# Side-chain changes in a minibinder against a PadR-family regulator

The target is the transcription regulator PadR N-terminal domain-containing protein from Actinomycetota.

Target sequence: MTAKSMTRAAFFVLTALADRPRHGYGILREIEELSDGEVQLRVGTLYGVLDRLTADGLIVLDREEVQQGRLRRYYRLTDAGVAALDAEAERMAAGAGAAKRRIAEGRRAGAPARPAARPAEPPTAPGLAGGYA

Starting minibinder sequence: MNKKEKLLKEFIEQQDEEFKKFLEDFYEELKEIGFDNISDEEFMEYFKRALDIFGAGSEKMVKDFEKKLKQ

The predicted pose of the binder on its target:
């Protein structure tokens, strides 16, 4: 599972932590910005994803701070977390490249790009049971 | 109004602006589920998780809320 698929939620959590440690609420806000609002994690979902990523050794507690009388726990990527994110990012880039090449090939062969054609929705609807969610 | 919903709304109004905004989103998540569809035990689990995510961190705050809920 971990080598072959990463949920969209897990990908965005790891991405949100790639540049610096963040506390839970900071992660939620960063994910919303990174996804242009398309991914808005519920609080319970974020909690579950953080728990699973911690159990898998991809993130750890970085530090605790008191801000305005509140204790905040900051998470950071481990080396394994960085490697997992990097591998997933490379896989996504390769897939995106393949898609663009196929579109270009269709145009040169005179085949019309599907005009809004949507015959196959990818089966990528997030299933909370299937991965990091 | 469901007791959990009323208590949560009262709790939200007591918080500073940043925490209040976060809790309003949390409130809307629970409202979508339906407060009548959530047991008191499930609600307290969700509430503790929300406080942990935000970084509110007070066991006293959780215990005081739970006490009011069980009265």
């Amino acid at each position: 599972m971990t080598a072959k698929s990463m949920t969209r939620a897990a990908f965005f959590v790891l991405t949100a932590l790639a540049d610096r440690p963040r506390h839970g609420y900071g992660i939620l806000r960063e994910i919303e910005e990174l996804s242009d609002g398309e991914v808005q994690l519920r609080v319970g979902t974020l909690y579950g994803v953080l728990d699973r990523l911690t159990a898998d050794g991809l993130i750890v507690l970085d530090r605790e701070e008191v801000q305005q009388g509140r204790l905040r726990r900051y998470y950071r990527l481990t080396d394994a977390g960085v490697a997992a994110l990097d591998a997933e990012a490379e896989r996504m880039a390769a897939g995106a490249g393949a898609a663009k090449r196929r579109i270009a090939e269709g145009r040169r062969a005179g085949a019309p790009a599907r005009p809004a054609a949507r015959p196959a929705e990818p089966p990528t609807a997030p299933g909370l049971a299937g991965g990091y969610a | 109004m469901n007791k959990k919903e009323k208590l949560l709304k009262e709790f939200i109004e007591q918080q500073d602006e940043e925490f209040k905004k976060f809790l309003e989103d949390f409130y809307e998540e629970l409202k979508e589920i339906g407060f009548d569809n959530i047991s008191d035990e499930e609600f307290m689990e969700y509430f503790k998780r929300a406080l942990d995510i935000f970084g509110a961190g007070s066991e006293k705050m959780v215990k005081d809320f739970e006490k009011k809920l069980k009265q």

All structures and effects on binding described here are computed, and none has been observed experimentally.

## Design 1: Gln14Glu, Tyr27Lys and Met61Val

Together, Gln14Glu, Tyr27Lys and Met61Val, in binder helices 1, 2 and 4 respectively, are predicted to improve binding over the starting design. None of these positions makes a persistent contact with the target before or after the change. Elsewhere, binder Glu18 gains a salt bridge to target Arg29, and binder Ala56 takes over from Phe54 in resting against target Arg70.

The benefit is probably indirect, arising from the binder's charge distribution or helix packing, and cannot be assigned to any one change. All three are carried forward in the current lead.

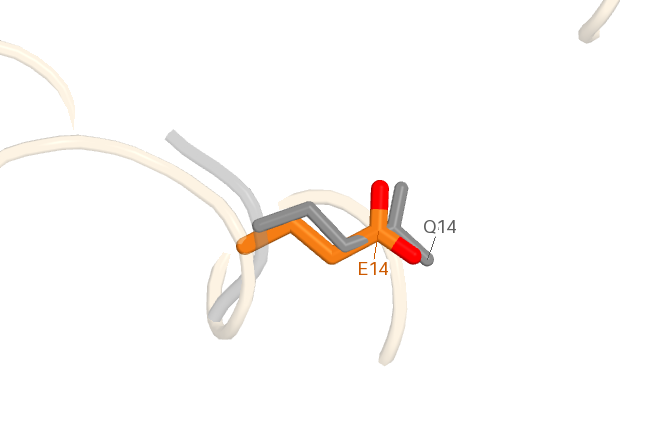
Gln14Glu, with the old side chain gray and the new one orange; target residues, blue in the close-ups, are too distant to appear here. Throughout, dashed lines are the polar contacts of just the one model drawn; the text follows the consensus of the predictions, so the two can differ.

## Design 2: Glu18Asp

Glu18Asp, in binder helix 2, is predicted to impair binding. In the current lead, the glutamate lies against target Tyr25 and forms a salt bridge with target Arg29. Aspartate only grazes Tyr25 and loses the bridge. It has the same charge but one methylene group fewer, which suggests that this position needs reach as well as a carboxylate. Glu18 is retained.

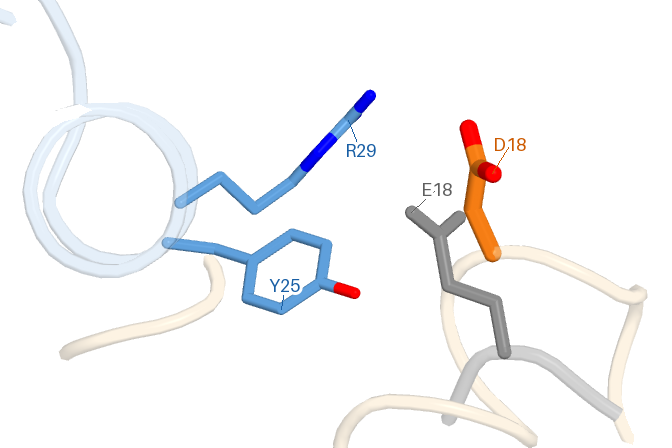
Glu18Asp beside target Tyr25 and Arg29.

## Design 3: Ile53Phe and Gly55Trp

With Ile53Phe in binder helix 3 and Gly55Trp in the following loop, predicted binding is greatly reduced. In the current lead, Ile53 nestles against target Gly24, Leu46 and Tyr47, and its backbone hydrogen-bonds to that of target Tyr25. Gly55 brushes target Arg70, Leu71 and Arg72.

The variant cannot be placed reliably on the target, so its contacts are unknown. Added aromatic bulk may crowd a region where the two backbones approach closely, although either change could be responsible. Neither is kept.

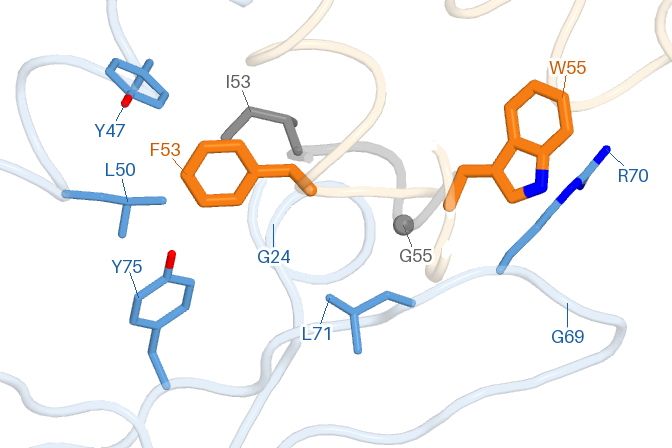
Ile53Phe and Gly55Trp laid onto the current lead's pose, near target residues including Gly24, Tyr47, Arg70 and Leu71.

## Design 4: Asp16Glu and Phe19Trp

The design combining Asp16Glu, in the loop before binder helix 2, with Phe19Trp, within that helix, underperforms in silico. Asp16 forms a salt bridge with target Arg70, whereas the longer glutamate only skims target Gln68. Position 19 trades a marginal contact with target Arg70 for an equally marginal one with Arg72.

Binder Gln15 gains a hydrogen bond to target Arg70, and another forms between the backbones of binder Gly57 and target Leu71. These apparently fail to offset the cost of the altered loop or the larger ring, and the current lead stands.

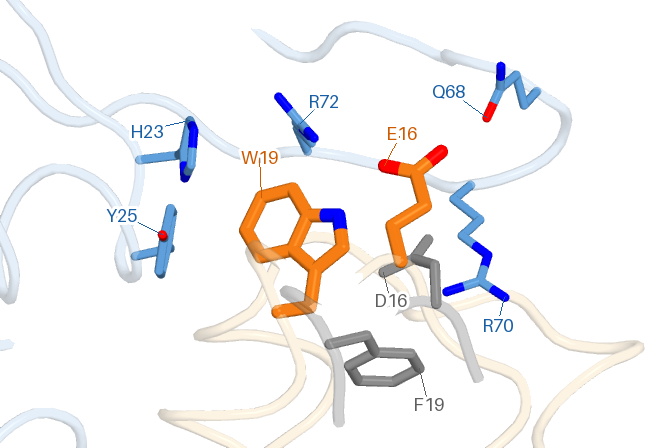
Asp16Glu and Phe19Trp with target His23, Tyr25, Gln68, Arg70 and Arg72.

## Design 5: Asp52His and Ile53Lys

Asp52His and Ile53Lys, neighbours in binder helix 3, are together predicted to be strongly deleterious. Histidine removes the negative charge that pairs with target Arg73, while lysine brings a positive charge to the largely nonpolar site formed by target Gly24, Leu46 and Tyr47. Both losing an ion pair and burying a charge could be costly, but the model yields no dependable complex in which to examine them. Both changes are discarded.

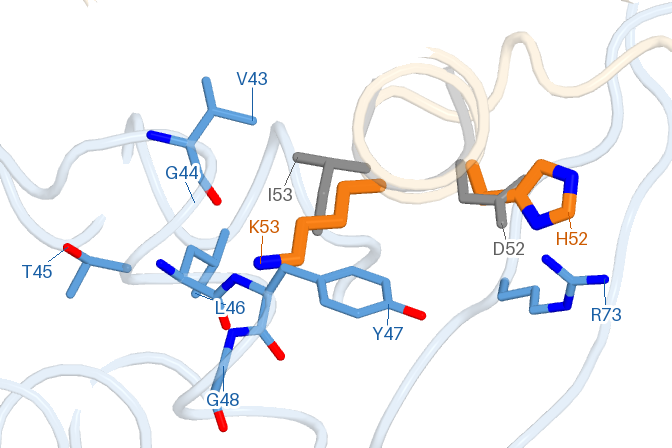
Asp52His and Ile53Lys superimposed on the current lead's pose, with target residues including Val43, Leu46, Tyr47 and Arg73.

## Design 6: Phe22Leu, Phe26Tyr and Arg49Met

Phe22Leu and Phe26Tyr in binder helix 2, with Arg49Met in helix 3, give a design that is far inferior by the score. In the current lead, Phe22 presses against target Tyr25 and Val43, Arg49 lies against target Tyr47, and Phe26 has no lasting target contact.

The variant's binding mode is uncertain. Leucine may fill the space of the Phe22 ring poorly, a hydroxyl at position 26 may disturb local packing, and methionine lacks arginine's flat, charged end. These possibilities cannot be separated, and none of the changes is kept.

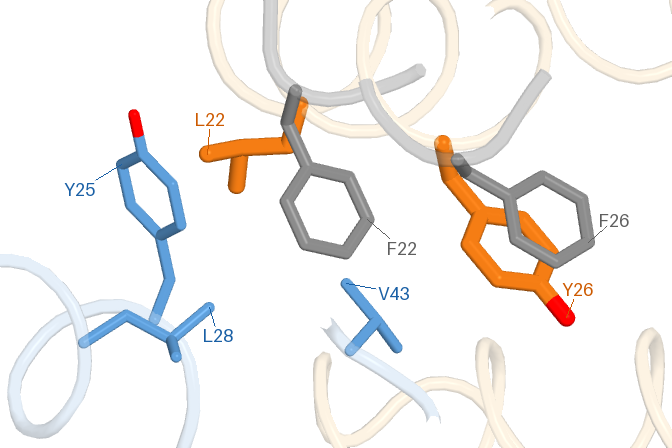
Phe22Leu and Phe26Tyr near target Tyr25, Leu28 and Val43.

## Design 7: Ile53Gly and Phe54Leu

At the end of binder helix 3, Ile53Gly and Phe54Leu are predicted to impair binding severely. Glycine removes the side chain that meets target Gly24, Leu46 and Tyr47, and leucine replaces the ring that rests on target Tyr25. No well-defined complex emerges. Loss of nonpolar surface is a plausible cause, perhaps compounded by glycine's tendency to destabilize helices. The current lead keeps Ile53 and Phe54.

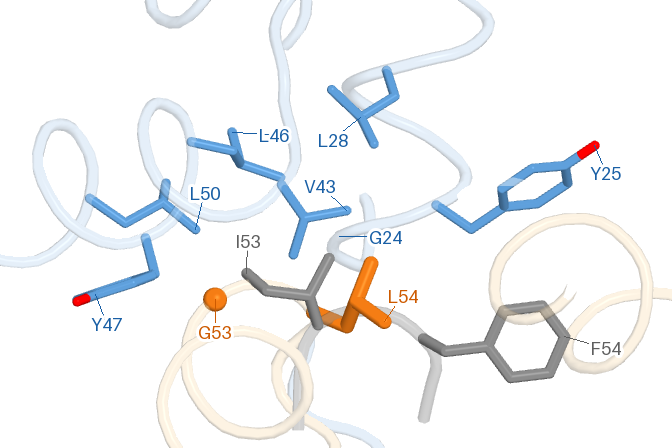
Ile53Gly and Phe54Leu among target residues including Gly24, Tyr25, Leu46 and Tyr47.

## Design 8: Glu29Leu

The single change Glu29Leu, in binder helix 2, sharply reduces predicted binding. The glutamate lies against target Arg42 and Val43 and hydrogen-bonds to the backbone of target Val43 and Gly44. A leucine side chain offers nonpolar surface but cannot make these bonds, and the variant has no reliable position on the target. The carboxylate therefore seems to act as a polar anchor, and Glu29 stays.

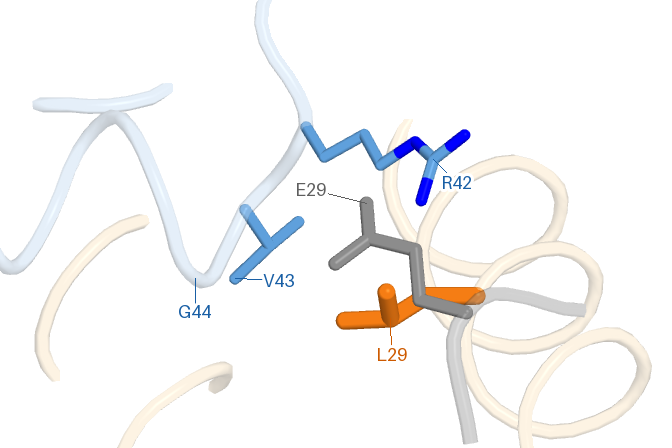
Glu29Leu beside target Arg42, Val43 and Gly44.

## Design 9: Asp16Ile

Asp16Ile, in the loop between binder helices 1 and 2, is predicted to be highly deleterious. Isoleucine cannot reproduce the aspartate's salt bridge to target Arg70, and the arrangement of the complex becomes uncertain. Lost charge is one possible explanation. Aspartate also commonly stabilizes turns and the starts of helices, so a branched hydrophobic residue might distort the loop itself. The change is not carried forward.

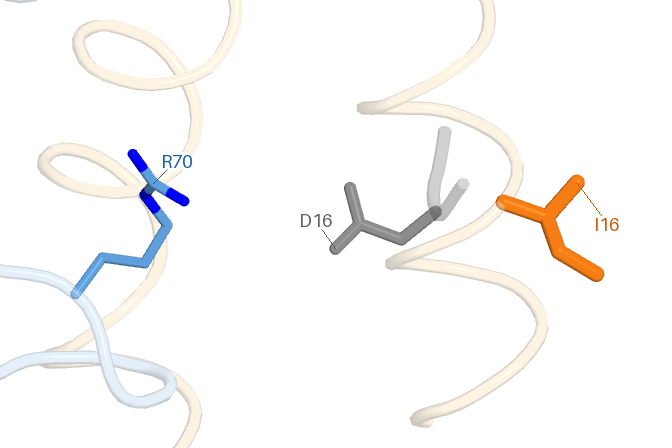
Asp16Ile with target Arg70.

## Design 10: Arg49Asp, Gly55Val and Ala56Leu

A design carrying Arg49Asp in binder helix 3, with Gly55Val and Ala56Leu in the next loop, underperforms by a wide margin in silico. Aspartate shortens the side chain that lies against target Tyr47 and reverses its charge. Valine and leucine add bulk where Gly55 skirts the target strand from Arg70 to Arg72 and Ala56 rests on Arg70. Lost packing or a crowded loop could each explain the result, but the variant's contacts cannot be modelled with confidence. All three changes are dropped.

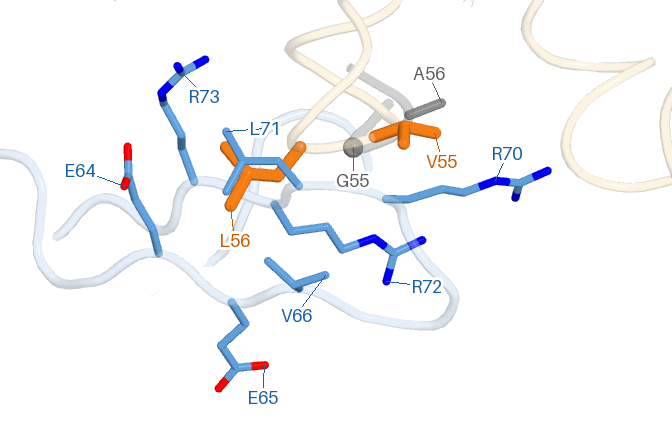
Gly55Val and Ala56Leu laid onto the current lead's pose, near target Glu64 to Val66 and Arg70 to Arg73.

## Design 11: Gly57Leu

Gly57Leu, in the loop after binder helix 3, is predicted to be beneficial. Glycine makes only glancing contact with target Gly69, Arg70 and Leu71, whereas the leucine backbone hydrogen-bonds to that of Leu71. Because the bond does not involve the side chain, leucine may help by restricting the loop to a shape that suits the target strand. Glycine forms such a bond in design 4 without a net gain, so the bond alone is no guarantee.

The salt bridge from binder Asp16 to target Arg70 disappears, suggesting that its loss does not fully explain designs 4 and 9. Gly57Leu joins the current lead.

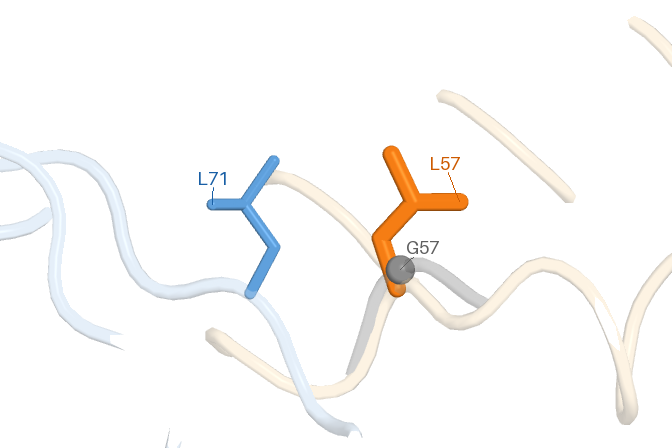
Gly57Leu beside target Leu71.

## Design 12: Glu24Leu and Asp25Asn

With Glu24Leu and Asp25Asn in binder helix 2, predicted binding is improved. Neither position holds a steady contact with the target in either design, so the contacts do not explain the gain. The pair removes two negative charges and adds a helix-favoring leucine, which might stabilize this acidic helix. Both changes pass into the current lead, with their separate contributions unknown.

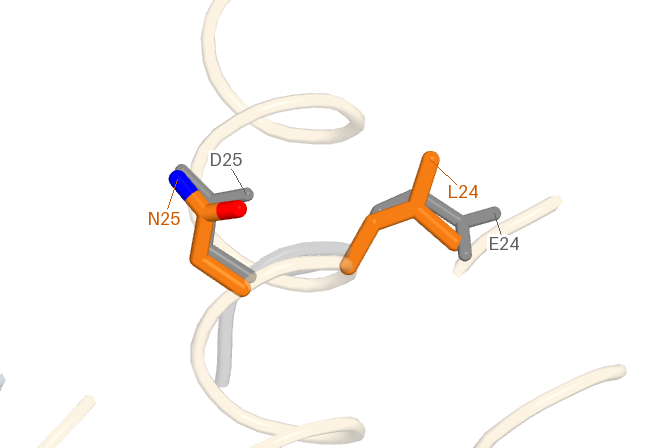
Glu24Leu and Asp25Asn, with no target residue near enough to be drawn.

## Design 13: Asp40Met, Arg49Lys and Leu57Gly

Asp40Met and Arg49Lys in binder helix 3, combined with the loop reversion Leu57Gly, are predicted to impair binding greatly. Position 40 has no persistent target contact as either residue, and Lys49 still lies against target Tyr47. Gly57, however, loses the backbone hydrogen bond to target Leu71. Binder Glu18 also loses a hydrogen bond to target Tyr25, while binder Phe26 gains contact with target Val43 and the binder's Phe54 backbone bonds to target Arg72.

A cost from the reversion would agree with design 11, but the other changes may contribute. The current lead is unchanged.

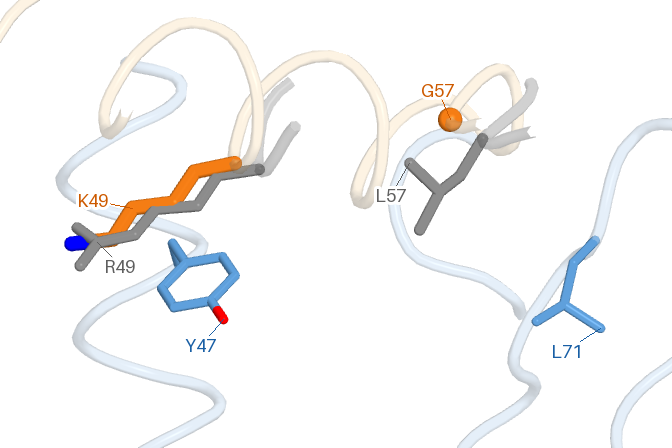
Arg49Lys and Leu57Gly with target Tyr47 and Leu71.

## Design 14: Ile53Asn

Ile53Asn, in binder helix 3, is far inferior to the current lead by the score. It puts a polar amide where isoleucine meets target Gly24, Leu46 and Tyr47, and the model no longer settles on a binding mode. Unlike designs 3, 5 and 7, this design isolates position 53. Asparagine is not very different in size, so the result points to a need for hydrophobic character. Ile53 is retained.

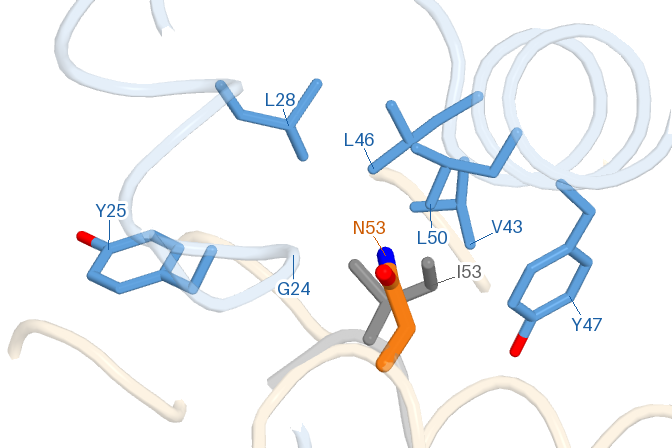
Ile53Asn among target residues including Gly24, Tyr25, Leu46 and Tyr47.

## Design 15: Glu32Met and Asp52Gly

Predicted binding is much reduced by Glu32Met in binder helix 2 together with Asp52Gly in helix 3. Methionine stays against target Arg42 but cannot form the glutamate's salt bridge. Glycine loses the aspartate's bridge to target Arg73 and makes no lasting contact in its place. The loss of charge pairing is a likely cause, although glycine may also weaken the helix and neither change is tested alone. Both acidic residues stay.

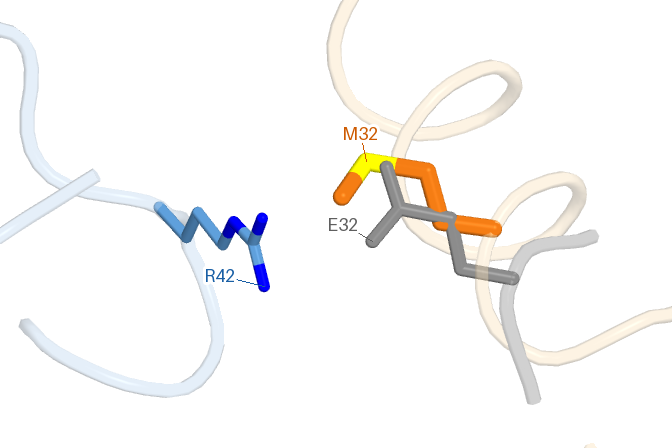
Glu32Met beside target Arg42.

## Design 16: Arg49Tyr

Arg49Tyr, in binder helix 3, is predicted to be strongly deleterious. Tyrosine lies against target Tyr47 as arginine does, and new contacts appear between binder Phe26 and target Val43 and between binder Ser58 and target Arg70. The contacts therefore leave the loss unexplained. Arginine may provide a cation–π interaction with the target ring, or a shape that tyrosine cannot match. The change is not adopted.

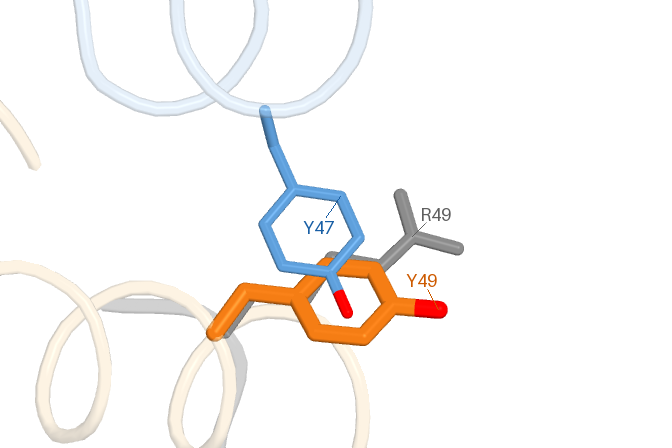
Arg49Tyr beside target Tyr47.

## The final design and what the predictions favor

Design 12 is the best overall, carrying Gln14Glu, Glu24Leu, Asp25Asn, Tyr27Lys, Gly57Leu and Met61Val. It far outperforms the starting design in silico, and its interface is predicted with confidence.

Final sequence: MNKKEKLLKEFIEEQDEEFKKFLLNFKEELKEIGFDNISDEEFMEYFKRALDIFGALSEKVVKDFEKKLKQ

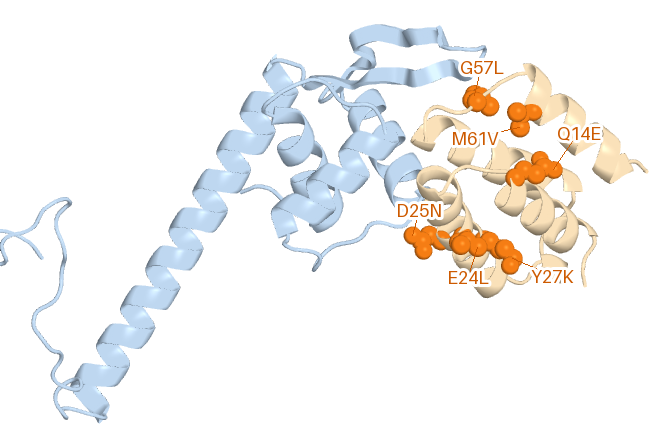
The final complex, with the target pale blue, the binder pale orange and the side chains that differ from the start shown as orange spheres.

The predictions favor a hydrophobic center built from binder helices 2 and 3. Ile53 fits against target Gly24, Leu46 and Tyr47 and bonds to the Tyr25 backbone. Binder Phe22 covers target Tyr25, Leu28 and Val43, and binder Phe54 also meets Tyr25. The case for an aliphatic residue at position 53 is the firmest, since these two phenylalanines are replaced only alongside other changes.

Around this center, the predictions favor acidic binder residues: Glu18 with the length to reach target Arg29, Glu29 to bond to the target backbone at Val43, and Glu32 and Asp52 to pair with target Arg42 and Arg73. Arginine is preferred at binder position 49, against target Tyr47, and aspartate is the safest choice at position 16 even though its salt bridge does not persist. Along the target strand, the favored binder loop keeps Gly55 and Ala56 small and places Leu57 backbone to backbone with target Leu71.

The changes to avoid, by these predictions, are those that make the center polar, alter its bulk, or remove or reposition the surrounding carboxylates. The predicted gains come from loop position 57 and from groups of changes outside the contact surface, with the central residues left intact.